Researcher: The target is the DUF2750 domain-containing protein from Bacillus.

Target sequence: MNEKELEMTLKLDPEKRYRYFIKKVVDYEEVWSLSNDKGWAISEDDNGTIQLHFWPTEEHAKQCSIEKWKGTYPESISLEDFVENWLPGMLEDKVGISIFFNNIDSVSIPISQVLSDIKDELENY

Starting nanobody, numbered sequentially along the chain: QLQLVESGGGLVQAGGSMRLSCAASRNIVSLEVGWHRQAPGKQRELVAKILRGKTYYADSVKGRFTISRDNTKNTVYLQMNSLKVEDTAVYYCAAFIVWLRETYWGQGTQVTVSS

Structure prediction before any mutation:
Amino acid sequence: MNEKELEMTLKLDPEKRYRYFIKKVVDYEEVWSLSNDKGWAISEDDNGTIQLHFWPTEEHAKQCSIEKWKGTYPESISLEDFVENWLPGMLEDKVGISIFFNNIDSVSIPISQVLSDIKDELENY
Amino acid sequence: QLQLVESGGGLVQAGGSMRLSCAASRNIVSLEVGWHRQAPGKQRELVAKILRGKTYYADSVKGRFTISRDNTKNTVYLQMNSLKVEDTAVYYCAAFIVWLRETYWGQGTQVTVSS
Repeated sequence: MNEKELEMTLKLDPEKRYRYFIKKVVDYEEVWSLSNDKGWAISEDDNGTIQLHFWPTEEHAKQCSIEKWKGTYPESISLEDFVENWLPGMLEDKVGISIFFNNIDSVSIPISQVLSDIKDELENY
Repeated sequence: QLQLVESGGGLVQAGGSMRLSCAASRNIVSLEVGWHRQAPGKQRELVAKILRGKTYYADSVKGRFTISRDNTKNTVYLQMNSLKVEDTAVYYCAAFIVWLRETYWGQGTQVTVSS
């Protein structure tokens, strides 16, 4: 991914970044998060719900390895593991999901919708 | 914060059967759960695990042991058939939560197989 694509995708509206995420993770069959030796990057929403964060590419995740997540590094998760283990487990445990955070915002989307959208996109292959 | 309690161990003759149970303090639907064992003087080894209906068994127990779970009771089972003296060990229930990168262990239950 070139520098201009990185800059342009980071500036997309949250809904367009979400659609980009769905297409990229299905195309590349991998999802990116940030981690270190203590665990995965998390945040807490206004209701106290823990959220996990995911990005379409290594480069997009790395842009967010700052401030409270300084010292984390991008780590990939296979799409199969994401769909079969991560999302269902997070849904059951009522852990929230943040997709393609750009240091400003991300979409609020139910995990069930993310699962459905990935399944729908997979039908194009 | 997850507690696991094993039960069902004891003394059994070679060729016999035994069923171990592991009660969890919370719902286990989202968890990879399984059994490990540690024989005297040996390192702890994976025996069997289950995640969303997919199972794994160590070669030494394949065909003799069966892992199952009852999600309504938050309980994992290990059915052990055709027991051998080398199956003698402390058996530990384990659960793994991927987004915490943490494994939770029970206290263990002794299984002793006599000839």

Modeller: All structures and binding outcomes here are predicted by a model, and none is measured in an assay.

Researcher: What does Arg26Lys, in the binder's CDR1, do?

Modeller: It reduces predicted binding, so the starting design remains the running best. Arg26 forms a salt bridge with target Asp93, whereas the mutant cannot be placed reliably on the target. Lysine keeps the charge, which suggests that arginine's reach or its broad guanidinium group also matters.

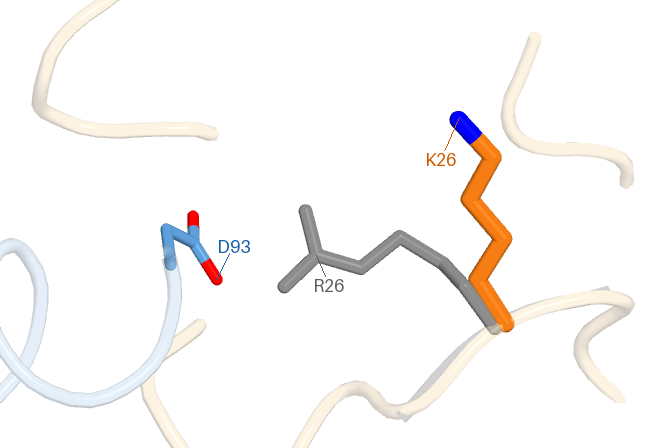
Arg26Lys is overlaid on the earlier pose near target Asp93, with the old side chain gray, the new one orange and the target blue. Each close-up shows one of several predicted models, with close polar atoms joined by dashes; only those that persist from model to model count as bonds in the text.

Researcher: And Val29Asn, in the same loop?

Modeller: That scores below the starting design and is dropped. Val29 has no consistent contact with the target, yet the mutant's placement becomes uncertain. The contacts do not explain the loss.

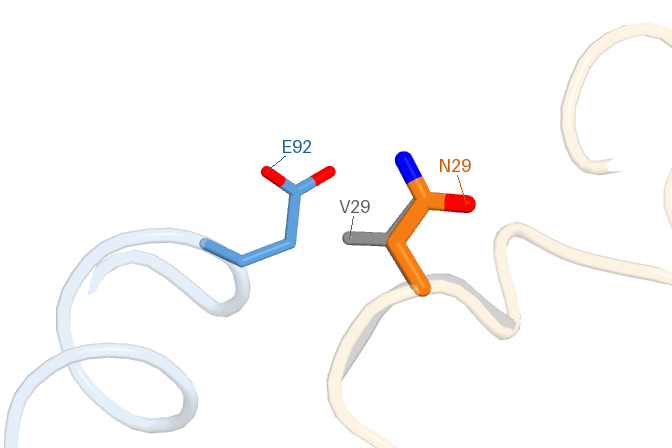
Val29Asn is overlaid on the earlier pose, with target Glu92.

Researcher: How does Leu51Tyr/Arg101Lys, in CDR2 and CDR3, compare?

Modeller: Predicted binding is improved, making this the running best. Leu51 rests against target Asn85. Tyrosine keeps that contact and adds packing and a hydrogen bond with target Asp81, a natural partner for its hydroxyl. Lys101 retains arginine's hydrogen bond to the target's Asn36 backbone and its contact with Trp40, adds Gly39, and here lacks the salt bridge to Glu75.

Elsewhere, binder Ser30 gains packing and a backbone hydrogen bond at target Asn85, while binder Arg52 gives up target Pro88 and a bond to the Glu84 backbone and meets Glu80. Neither mutation can be credited alone.

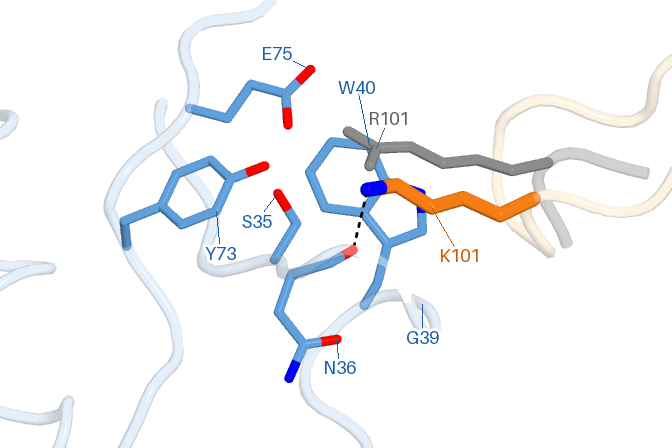
Arg101Lys is shown with target Asn36, Gly39, Trp40 and Glu75.

Researcher: What happens with Arg26Glu?

Modeller: It is expected to hurt badly, and Arg26 stays. In the running best, arginine lies against target Glu92 and pairs with Asp93. The mutant has no dependable pose, plausibly because glutamate replaces that attraction with repulsion from two acids.

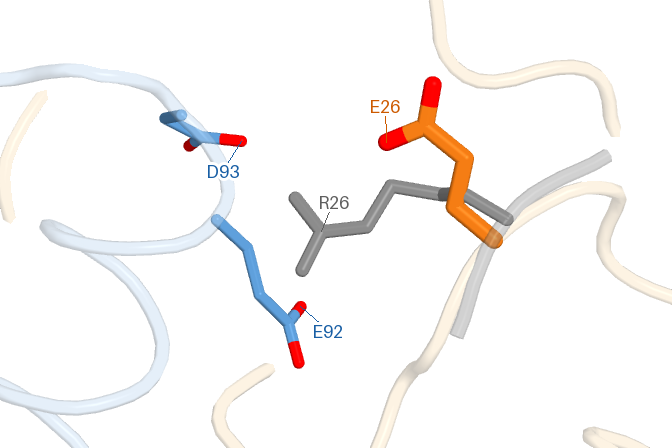
Arg26Glu is shown beside target Glu92 and Asp93.

Researcher: What about Trp99Ile/Lys101Phe, both in CDR3?

Modeller: This mutant scores far below the running best and is set aside. Trp99 sits against target Leu52, Trp86, Gly89, Met90 and Asp93, and hydrogen-bonds to Asp93. Lys101 bonds to the target's Asn36 backbone and lies along Gly39 and Trp40. With both replaced, no convincing complex emerges. Neither new side chain can donate a hydrogen bond, and isoleucine is much smaller than tryptophan, but the two effects cannot be separated.

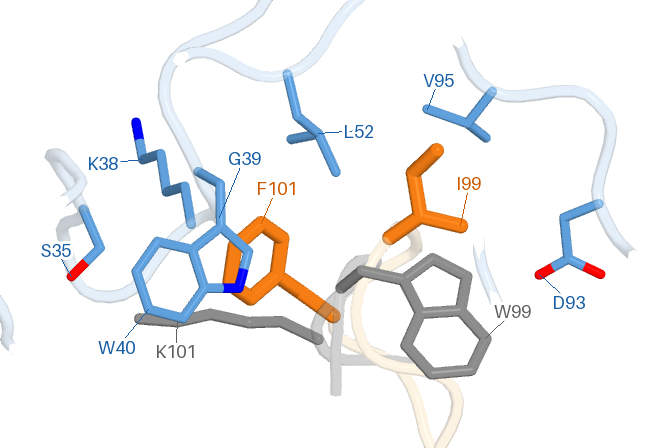
Trp99Ile/Lys101Phe is overlaid on the earlier pose, with target Gly39, Trp40, Leu52 and Asp93.

Researcher: And Trp99Gln by itself?

Modeller: Predicted binding is greatly reduced, so tryptophan is kept. The mutant has no reliable placement. Glutamine can still donate a hydrogen bond, so the likely loss is the broad ring surface against target Trp86, Gly89 and Met90.

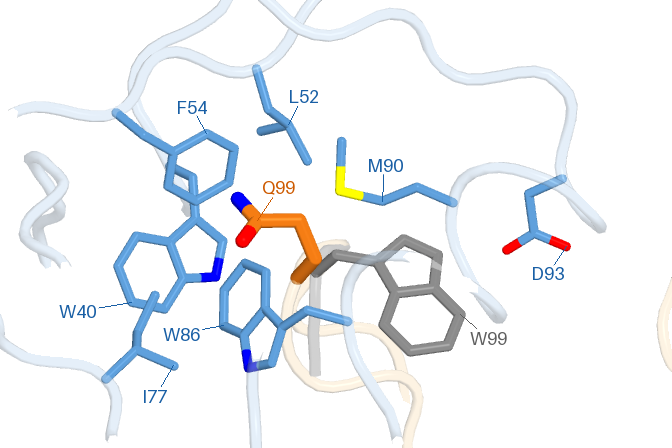
Trp99Gln is overlaid on the earlier pose among target Leu52, Trp86, Met90 and Asp93.

Researcher: How does Val29Asp/Ser30Asp fare in CDR1?

Modeller: It is predicted to be harmless, with no clear gain, and is not carried forward. Binder position 29 only grazes target Asn85 either way. Asp30 still lies against Asn85, but its hydrogen bond goes to the target backbone at Gly89 instead of Asn85.

Binder Arg52 gains a salt bridge to target Glu84, while binder Tyr51, Arg52 and Trp99 lose packing against target Asn85, Asp81 and Leu52, respectively. These gains and losses may roughly cancel.

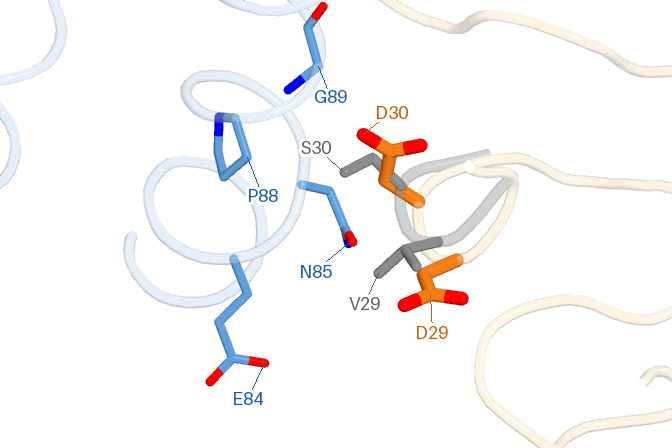
Val29Asp/Ser30Asp is shown with target Glu84, Asn85, Pro88 and Gly89.

Researcher: What does Trp99His do?

Modeller: It is predicted to be harmful, and the running best stands. Histidine keeps the hydrogen bond to target Asp93 and the packing against Trp86, Gly89 and Met90, and adds a bond to the Gly89 backbone. However, it loses packing against target Leu52 and Asp93, and binder Ser30 loses its bond to the Asn85 backbone. The smaller ring seems only a partial substitute.

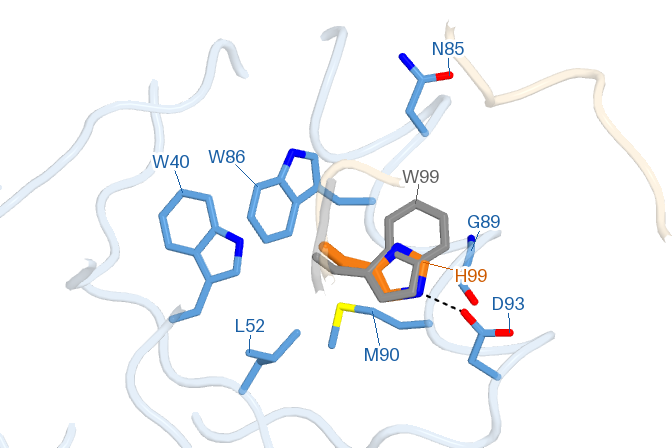
Trp99His is shown among target Leu52, Trp86, Gly89, Met90 and Asp93.

Researcher: And Ser30His, back in CDR1?

Modeller: That scores far above the running best and takes its place. Serine touches only target Asn85, bonding to its backbone. Histidine hydrogen-bonds to Asn85 and the Glu84 backbone, and spreads across Asn85, Pro88 and Gly89. A ring with polar nitrogens probably suits this helix because it can both cover the surface and bond to it.

The gain comes despite losses elsewhere: binder Arg26 leaves target Glu92, Trp99 leaves target Leu52, and Lys101 loses its bond to the target's Asn36 backbone.

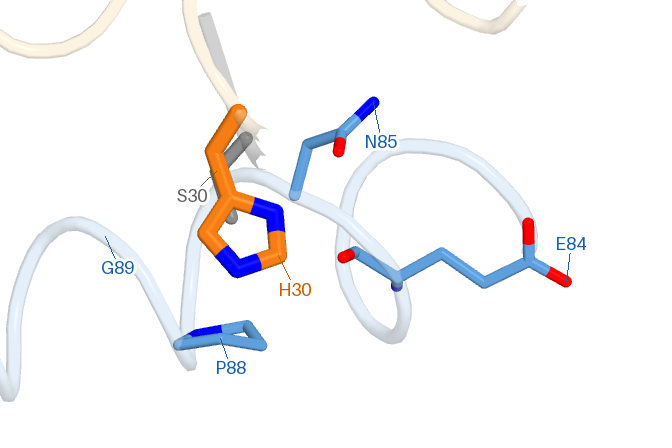
Ser30His is shown with target Glu84, Asn85, Pro88 and Gly89.

Researcher: How does Trp99Tyr compare?

Modeller: Predicted binding is sharply reduced, so Trp99 remains. Like tryptophan, tyrosine contacts target Trp86, Gly89, Met90 and Asp93 and hydrogen-bonds to Asp93. It even adds a bond to the Gly89 backbone, so the contacts do not account for the drop. The particular size and shape of tryptophan's indole may be what matters.

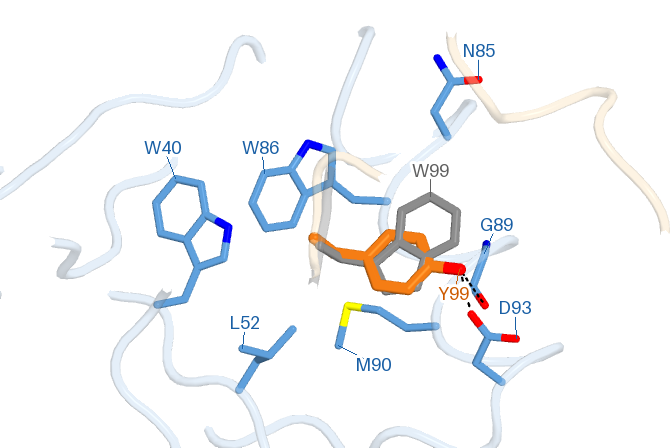
Trp99Tyr is shown among target Trp86, Gly89, Met90 and Asp93.

Researcher: What about Lys101Glu?

Modeller: It is predicted to be very harmful and is discarded. In the current running best, Lys101 lies along target Gly39 and Trp40 and does form a salt bridge with Glu75. Reversing the charge leaves the binder without a credible pose, probably because one carboxylate would face another.

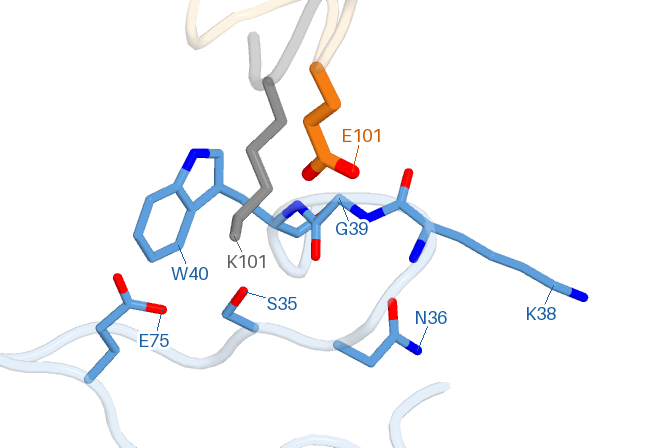
Lys101Glu is overlaid on the earlier pose near target Gly39, Trp40 and Glu75.

Researcher: And His30Gly?

Modeller: This is expected to hurt, and histidine is retained. Glycine only brushes target Asn85, giving up the hydrogen bonds to Glu84 and Asn85 and the cover over Pro88 and Gly89. That supports the idea that the side chain here contributes directly, although glycine may also loosen the loop.

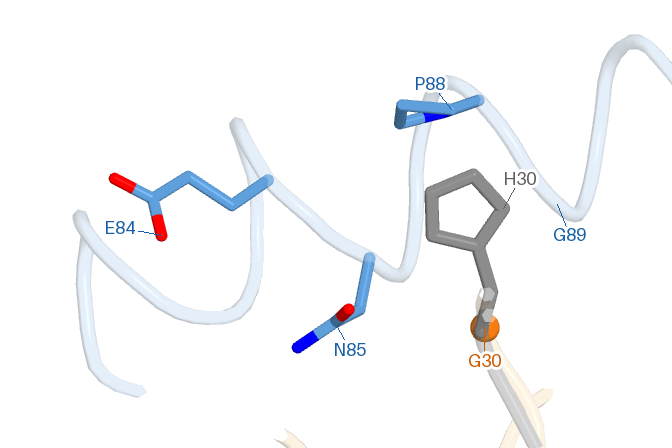
His30Gly is shown with target Glu84, Asn85, Pro88 and Gly89.

Researcher: What comes of Val98Leu/Trp99Met in CDR3?

Modeller: It scores far below the running best, so neither mutation is kept. Val98 uses its backbone to hydrogen-bond to target Trp40 and rests against Trp86, which Trp99 also touches. The mutant's position on the target is uncertain. Flexible methionine may be a poor substitute for a flat indole, in line with the other Trp99 mutants, but leucine's share is unknown.

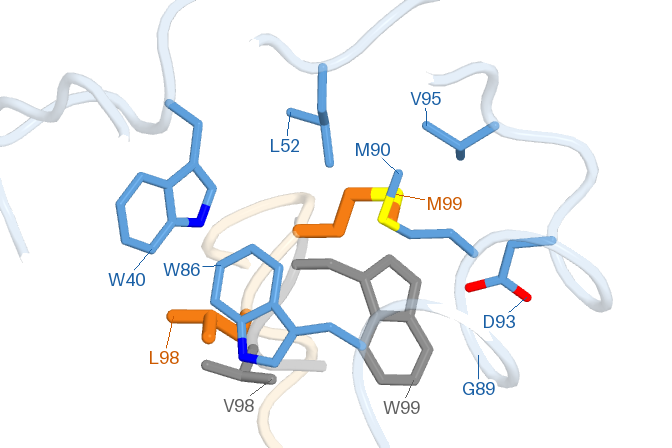
Val98Leu/Trp99Met is overlaid on the earlier pose, with target Trp40, Trp86, Met90 and Asp93.

Researcher: And Trp99Pro/Lys101Arg?

Modeller: Predicted binding is again greatly reduced, and the running best holds. No trustworthy pose remains to show Trp99's helix contacts being replaced, or Lys101's salt bridge to target Glu75. Arginine makes that bridge in the starting design, so proline, with no aromatic surface or hydrogen bond donor, is the likelier cause, though it is not tested alone.

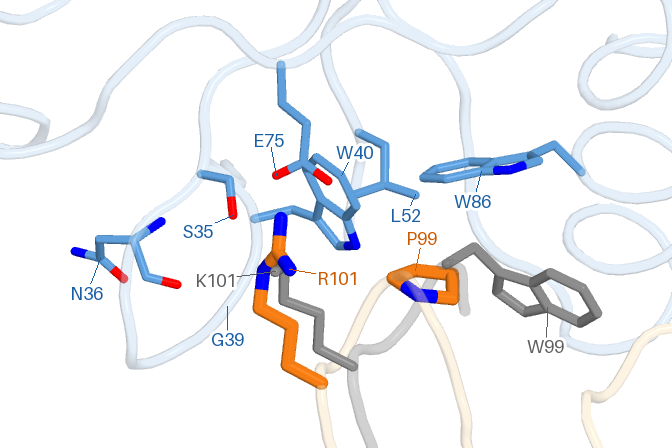
Trp99Pro/Lys101Arg is overlaid on the earlier pose, with target Trp40, Leu52, Glu75 and Trp86.

Researcher: What does Val98Pro do?

Modeller: It is predicted to be helpful and joins the running best. Proline keeps both the backbone hydrogen bond to target Trp40 and the packing against Trp86, so the contacts offer no explanation. Its ring restricts the backbone and may hold CDR3 in a suitable shape.

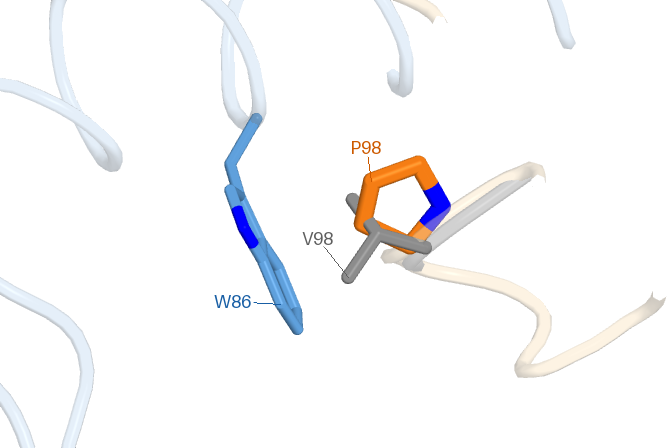
Val98Pro is shown beside target Trp86.

Researcher: How does His30Tyr/Arg52Asp, in CDR1 and CDR2, fare?

Modeller: It scores above the running best, and both mutations are kept. Tyr30 loses histidine's hydrogen bonds to target Glu84 and Asn85, but extends the packing from Asn85 and Pro88 to Gly89 and Glu92. Arg52 touches target Asn85 and forms salt bridges with Glu80 and Asp81. Asp52 hydrogen-bonds to Asn85 but puts a negative charge near those two acids, which would normally be unfavorable. The wider packing or the new bond may outweigh that cost, but neither mutation is isolated.

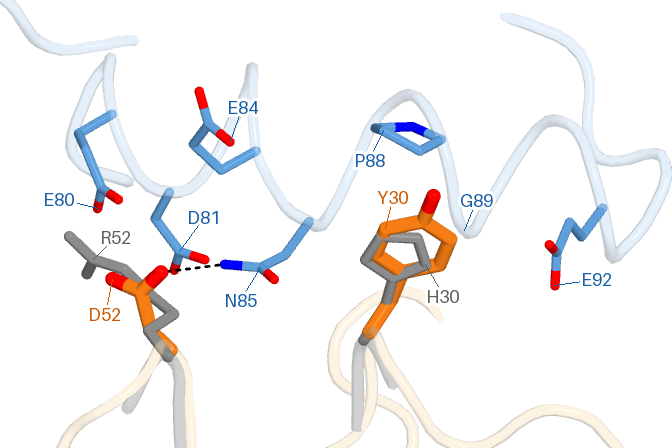
His30Tyr/Arg52Asp is shown with target Glu80, Asp81, Asn85, Pro88, Gly89 and Glu92.

Researcher: Which design is best overall?

Modeller: The one carrying Ser30Tyr/Leu51Tyr/Arg52Asp/Val98Pro/Arg101Lys. It scores far above the starting design, and its interface is predicted with confidence.

Its sequence is: QLQLVESGGGLVQAGGSMRLSCAASRNIVYLEVGWHRQAPGKQRELVAKIYDGKTYYADSVKGRFTISRDNTKNTVYLQMNSLKVEDTAVYYCAAFIPWLKETYWGQGTQVTVSS

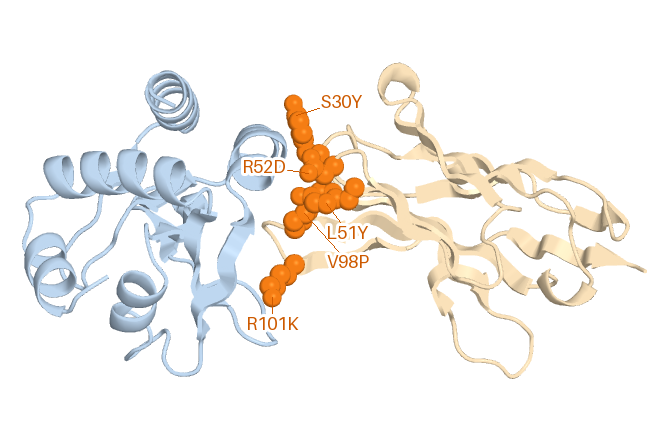
The whole complex shows the target in pale blue and the binder in pale orange, with side chains that differ from the start as orange spheres.

Researcher: So what does this target want from a binder?

Modeller: The predictions favor tryptophan at binder position 99, lying across target Trp86, Gly89 and Met90 and bonding to Asp93. Beside it they prefer proline to valine at 98. They also favor two positive charges: arginine at 26 for target Asp93, and lysine at 101 for target Glu75. At binder position 30, a histidine or tyrosine ring suits the target helix around Asn85 and Pro88. Binder Tyr51 and Asp52 bond to target Asp81 and Asn85, respectively, though each is supported only as part of a double mutant.

The predictions argue against acids at 26 or 101, lysine at 26, asparagine at 29, glycine at 30, and every replacement tried for Trp99, even other aromatic rings.